# Designing a minibinder against a smoothelin-like protein

The target was a smoothelin-like protein from Lophotrochozoa.

Target sequence: MNSDTVLFCCSFLASKRSGAASAKEIMLHWCQVMTKGYPHVEVKNFGSSWADGMAFCALIHHFYPDAFDFSTLKPENRRANFELAFKTAEELGNVAPLLEMEDLLRTKVPDWKCIFTQIQLYYRRFQLEQGANANKPPVGLHPSAPPPNPEGSSA

Starting binder: QESSEEIEELLILLEEILESKKDFDKNPPSRKQLLKVIRRLRKILPKENEEGAKMFDKIVEKVFFNQ

Folding the sequences together gives this model.
């Protein structure tokens, strides 16, 4: 089941990489769908949209909605937001953080390539390998078919 | 076995980063931060897939040092 889904996505992405939307565009759309409906979160890029850590928390909460209470988070608590998201993803999703906390906090806007690299690991783990079973419809499985699955059930 | 597919997806990731390297080369602090990220990514690669790891290392060398 999961093996067939992974093989399909990998083969399809490799075929589409040469003639379709870039992986960056696919990842951005995936992030937008996964975080839709979360307050204080509007993903428009891989830079400033992630600067307060709220988008990371929303993305991880989408896959682990019982791991923490998103409604208690505040955008001004950057360090706490980053720490919560990275710890949750590592403990529950087995995804190691690639980003150093001090590098993220040193600048107001993180480098988009560093953010993008971390998000690629989340996409691979949560969308391709695990099949994203946290009461959400499957999203981002088809690179050529944008997932029009707005998640609005609770937010 | 699964490590071979893991490496292929990581190579796709690196190629996307390579397409953006012009902005990368103009911002030395971003280059340093990205290199840290890529080195951490390298450490989580499966050790059993030596050929995939060599391909990863070639791409990193091309992006960061041979350009």
């Amino acid at each position: 089941m999961n093996s067939d889904t992974v093989l399909f996505c990998c083969s399809f992405l490799a075929s589409k990489r040469s003639g379709a939307a870039s992986a960056k565009e696919i990842m951005l759309h995936w992030c937008q769908v996964m975080t839709k409906g979360y307050p204080h979160v509007e993903v428009k890029n891989f830079g400033s949209s992630w600067a307060d850590g709220m988008a990371f928390c929303a993305l991880i909460h989408h896959f682990y909605p019982d791991a923490f209470d998103f409604s208690t988070l505040k955008p001004e608590n950057r360090r706490a937001n980053f720490e919560l998201a990275f710890k949750t993803a590592e403990e529950l999703g087995n995804v190691a953080p690639l980003l150093e906390m001090e590098d993220l906090l040193r600048t107001k806007v993180p480098d988009w390539k560093c953010i993008f690299t971390q998000i690629q690991l989340y996409y691979r783990r949560f969308q391709l390998e695990q099949g994203a079973n946290a009461n959400k419809p499957p999203v981002g499985l088809h690179p050529s078919a944008p997932p029009p699955n707005p998640e609005g059930s609770s937010a | 076995q699964e490590s071979s597919e893991e490496i292929e997806e990581l190579l796709i990731l690196l190629e996307e980063i390579l397409e953006s390297k012009k902005d990368f080369d103009k911002n030395p602090p971003s280059r340093k931060q990205l290199l840290k990220v890529i080195r951490r990514l390298r450490k989580i690669l499966p050790k059993e897939n030596e050929e995939g790891a060599k391909m990863f290392d070639k791409i990193v060398e091309k992006v960061f040092f041979n350009q």

All structures and effects below came from computational prediction, and none was confirmed by experiment.

## The two binder helices

The first mutant combined E16Q in helix 1 with R40K in helix 2 and left predicted affinity essentially unchanged. Neither it nor the starting design could be placed reliably on the target, so the starting design remained the baseline.

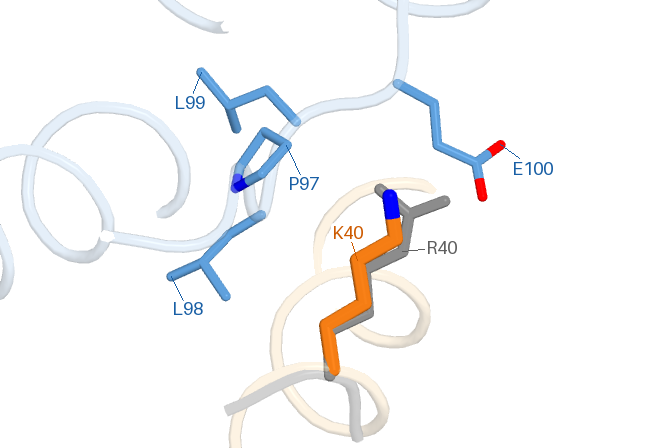
R40K near target Pro97, Leu98, Leu99 and Glu100, with the old side chain gray, the new one orange and target residues blue. Each close-up shows one of several predicted models, with close polar atoms joined by dashes; the discussion ignores those that don't recur across predictions.

L14I, in helix 1, was predicted to diminish binding and was dropped. The binder's position was still uncertain, so no contact could explain the decrease.

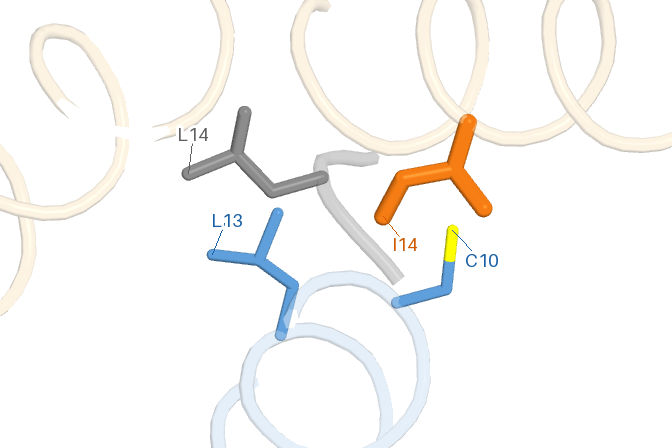
L14I near target Cys10 and Leu13, with the old binder overlaid on the new pose.

With L13N and I17V, both in helix 1, predicted affinity increased. A defined binding mode appeared: Val17 lay against target Trp112 and Phe116, while Asn13 grazed target Ala23 and Gln120. Smaller side chains may have let the helix settle against this aromatic patch, although neither replacement was tested alone. This mutant became the baseline.

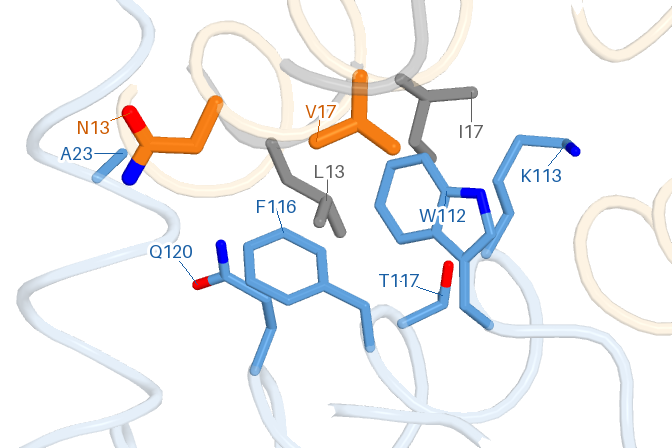
L13N and I17V beside target Ala23, Trp112, Phe116 and Gln120.

## The connecting loop and helix 2

The loop replacement F24M made no appreciable difference to predicted binding and was not kept. Methionine rested on target Lys113 as phenylalanine had, suggesting that this contact did not need a ring. Binder Arg40 lost its hydrogen bond to the target Leu99 backbone at no evident cost.

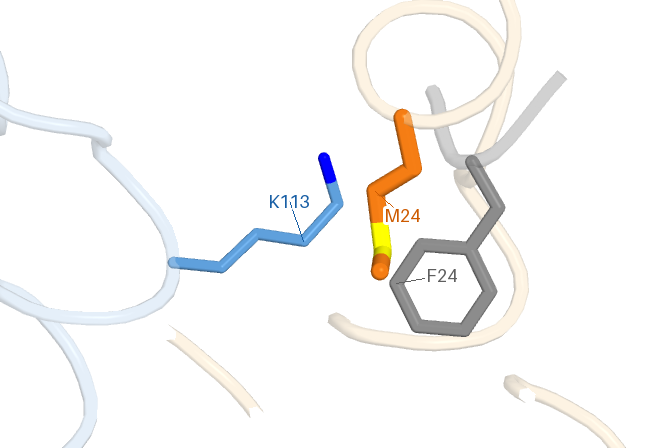
F24M beside target Lys113.

Predicted affinity decreased sharply with R40Y, and the baseline stood. Binder Arg40 had lain against target Leu98 and Glu100, forming a salt bridge with Glu100 and a hydrogen bond to the Leu99 backbone. With tyrosine, the complex was no longer well defined. A rigid, neutral ring probably could not replace a flexible, positive side chain beside this acidic loop.

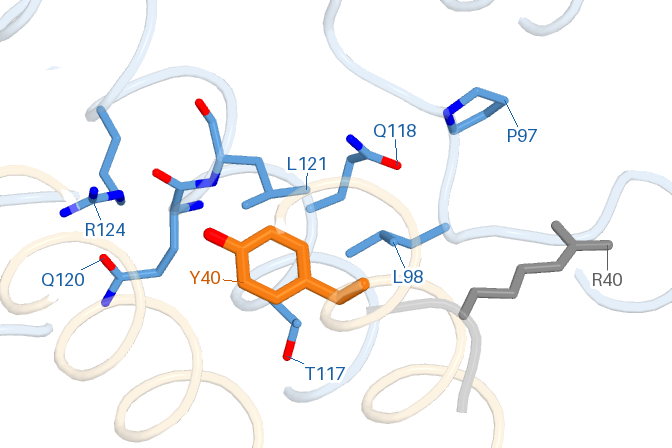
R40Y overlaid on the earlier pose, near target Pro97, Leu98, Thr117 and Leu121.

L34D was predicted to diminish binding severely and was discarded. Binder Leu34 had nestled against target Lys113 and Cys114, whereas the mutant had no dependable placement. Despite the lysine's charge, this site seemed to favor nonpolar contact, and shielding a carboxylate from water there would be costly.

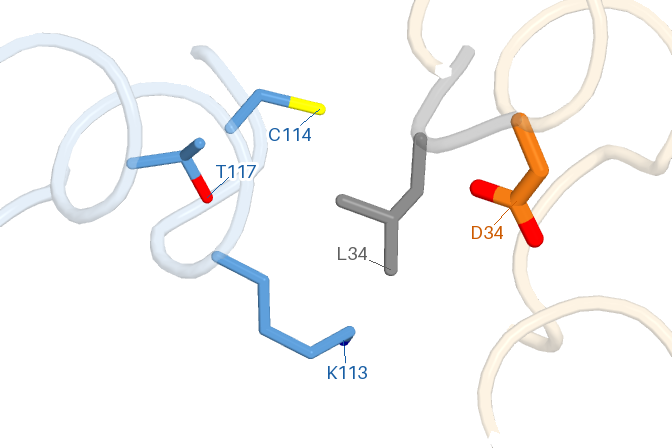
L34D overlaid on the earlier pose, beside target Lys113, Cys114 and Thr117.

## The target surface from Leu98 to Arg125

L10I, in helix 1, was predicted to boost binding greatly. Binder Leu10 had touched target Gln120 and Arg124. Isoleucine kept those contacts, reached target Leu121 and made a backbone hydrogen bond to Gln120. Since the two residues are isomers, the gain probably came from shape, with the branch nearer the backbone seating the helix better. The mutant became the new baseline.

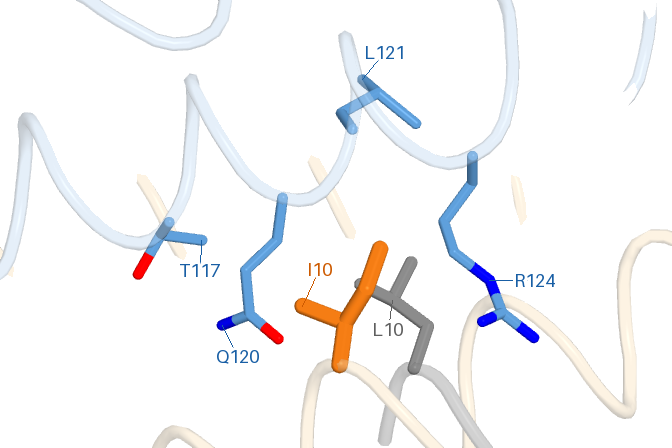
L10I among target Thr117, Gln120, Leu121 and Arg124.

Pairing Q33H with R40Y in helix 2 caused a large decrease in predicted affinity, and both were rejected. Binder Gln33 had contacted target Asp103, and Arg40 the stretch from Leu98 to Glu100, but the mutant could not be positioned with confidence. R40Y had already been damaging alone, so little could be concluded about histidine.

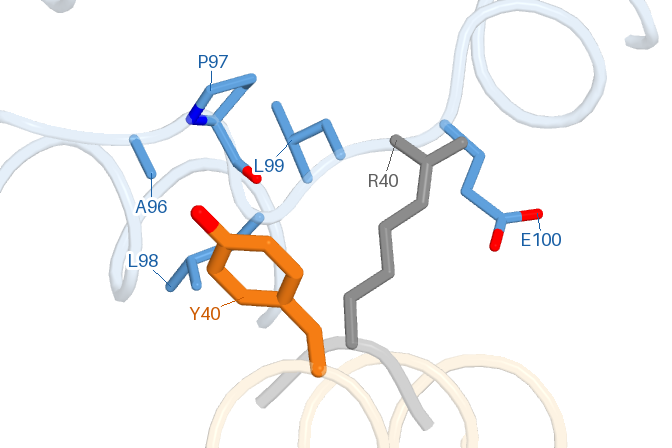
R40Y near target Ala96, Leu98, Leu99 and Glu100.

Together, V17D, D25E, Q33L and V37T were predicted to diminish binding greatly, and none was retained. The binder lost its defined placement. Val17 had covered target Trp112 and Phe116, Asp25 had touched Trp112, Gln33 had met Asp103, and Val37 had sat among Leu98, Cys114 and Thr117. Making both valines polar was a plausible cause, though the individual effects could not be separated.

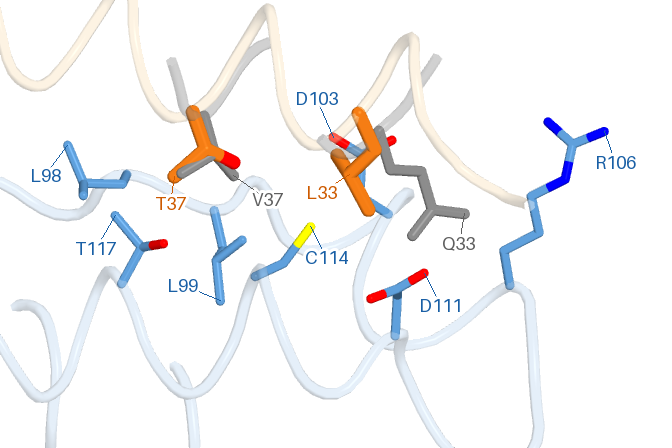
V37T and Q33L near target Leu98, Asp103, Cys114 and Thr117.

For R40I with I44F, predicted affinity again decreased steeply, leaving the baseline in place. No reliable complex remained. Isoleucine removed the positive charge near target Glu100, while phenylalanine added bulk where binder Ile44 had only brushed target Leu121 and Arg125. Either could have been responsible.

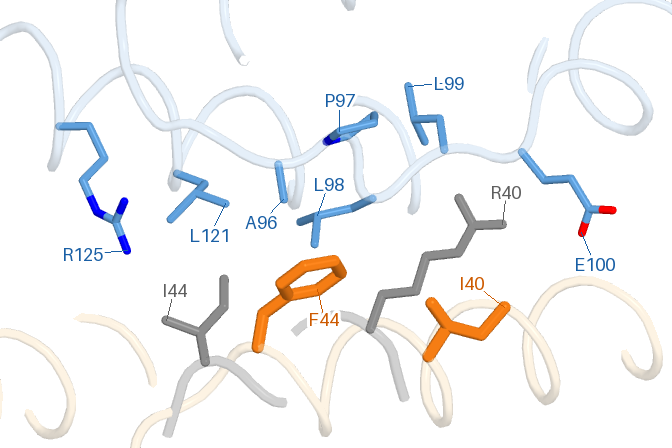
R40I and I44F overlaid on the earlier pose, near target Leu98, Glu100, Leu121 and Arg125.

## The binder's N-terminus

Q1M was predicted to diminish binding and was set aside. Neither residue made lasting contact with the target, so the contacts offered no explanation.

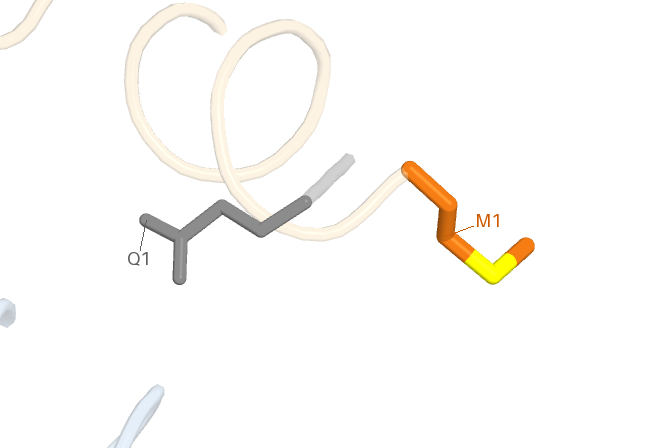
Q1M with the old binder overlaid on the new pose and no target residue close enough to draw.

## Helix 2 and its neighbors

Q33N with L34Q brought a large decrease in predicted affinity, and neither was kept. Asn33 still touched target Asp103. Gln34 retained target Cys114 but left Lys113 for a hydrogen bond with Asp111. The binder shifted, and its Ile10 lost both the hydrogen bond to target Gln120 and the contact with Arg124. The new polar contact apparently did not compensate for the disturbed packing.

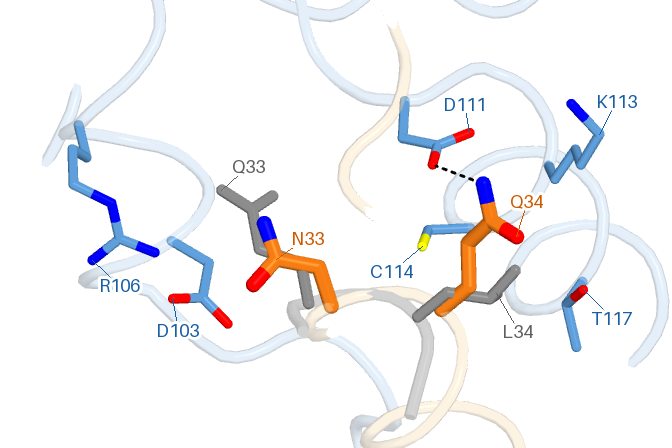
L34Q and Q33N near target Asp103, Asp111, Lys113 and Cys114.

L34Y alone was predicted to diminish binding and was also dropped. Tyrosine kept leucine's contacts with target Lys113 and Cys114 and added a hydrogen bond to Thr117, but the binder took up a different pose. The ring may have been too large for the original arrangement.

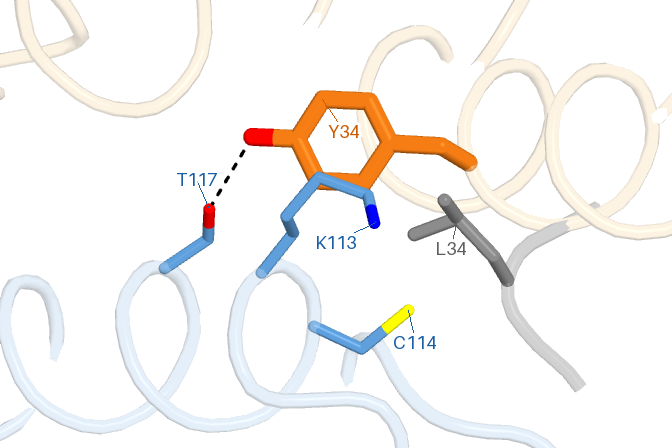
L34Y beside target Lys113, Cys114 and Thr117.

Predicted affinity increased when the loop replacement S30D was combined with K36R, R40K and I44V. Asp30 made a backbone hydrogen bond to target Asp111, which serine had simply touched. Arg36 preserved lysine's salt bridges with target Glu100 and Asp103, though it lay near the like-charged Arg106. Lys40 stayed on target Leu98 but gave up arginine's contacts with Leu99 and Glu100. Val44 rested on target Ala96, whereas isoleucine had skimmed Leu121 and Arg125.

Elsewhere, binder Gln33 reached target Cys114, and target Leu121 exchanged binder Ile10 for Leu41 as a partner. Helix 2 may have fitted more closely overall, but no single replacement could be credited. All four entered the baseline.

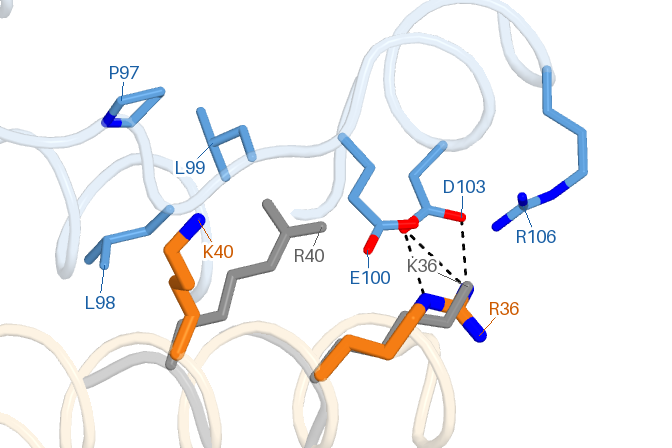
R40K and K36R near target Leu98, Glu100, Asp103 and Arg106.

The loop replacement P29K, together with L34F, was predicted to diminish binding, and the baseline was retained. Proline had lightly touched target Asp111, whereas lysine lay against Arg106. Phe34 kept leucine's contacts with target Lys113 and Cys114, and binder Leu14 gained one with Phe116. However, binder Asp30 lost its hydrogen bond to Asp111 while sitting near that residue's negative charge. A looser loop or the bulkier ring could have accounted for the decrease.

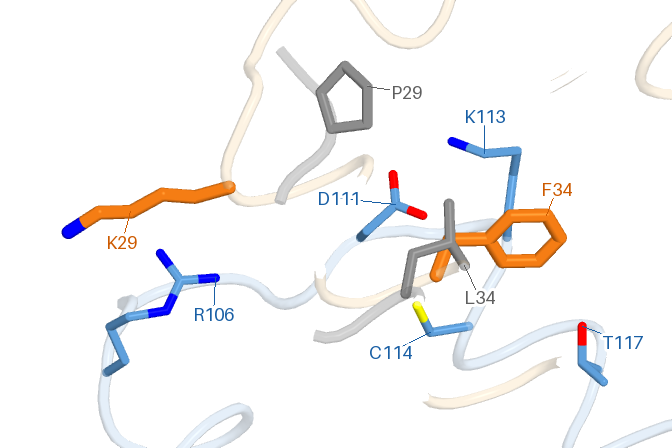
L34F and P29K near target Arg106, Asp111, Lys113 and Cys114.

A mutant carrying N13D, D25N, L34V and L41F showed a large decrease in predicted affinity and was rejected. Its position on the target was unresolved. In the baseline, binder Asn13 had hydrogen-bonded to target Gln120 and contacted Ala23 and Phe116, while Asp25 had only grazed Trp112. Binder Leu34 had met target Lys113 and Cys114, and Leu41 had met Leu98 and Leu121. A new charge beside Phe116 or the resizing of either leucine might have spoiled the fit.

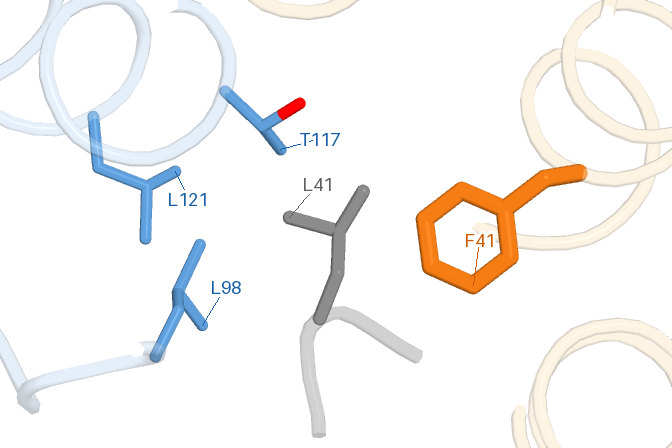
L41F overlaid on the earlier pose, near target Leu98, Thr117 and Leu121.

## The interface as a whole

The best design carried L10I, L13N, I17V, S30D, K36R, R40K and I44V. It had a confidently modelled interface and far higher predicted affinity than the starting design.

Final binder: QESSEEIEEILINLEEVLESKKDFDKNPPDRKQLLRVIRKLRKVLPKENEEGAKMFDKIVEKVFFNQ

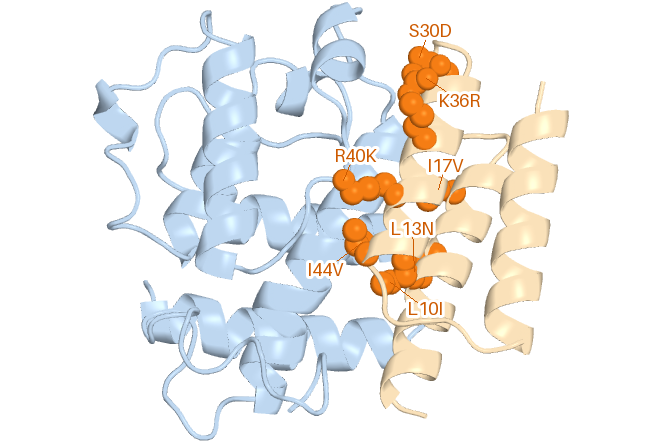
The final complex, with the target pale blue, the binder pale orange and side chains that differ from the start as orange spheres.

On helix 1, the predictions favored isoleucine at binder position 10 beside target Gln120 and Arg124, the clearest gain from a single replacement. They also favored the pairing of a small, neutral, polar residue at 13, facing Gln120, with a compact hydrophobic one at 17, on Trp112 and Phe116.

On helix 2, they favored aliphatic side chains: Leu34 against target Lys113 and Cys114, and Val37, Leu41 and Val44 along the surface formed by Ala96, Leu98, Thr117 and Leu121. Of these, only position 34 was varied alone. The best design also had a positive residue at 36 for target Glu100 and Asp103, a flexible, positive one at 40 over Leu98, and a backbone hydrogen bond from position 30 to Asp111.

The predictions argued against aspartate or tyrosine at 34 and tyrosine at 40. Less directly, they discouraged other departures from Leu34, polar residues at 17 and 37, and aromatic bulk at 41 and 44. Extra hydrogen bonds were not favored when they came with a displaced binder.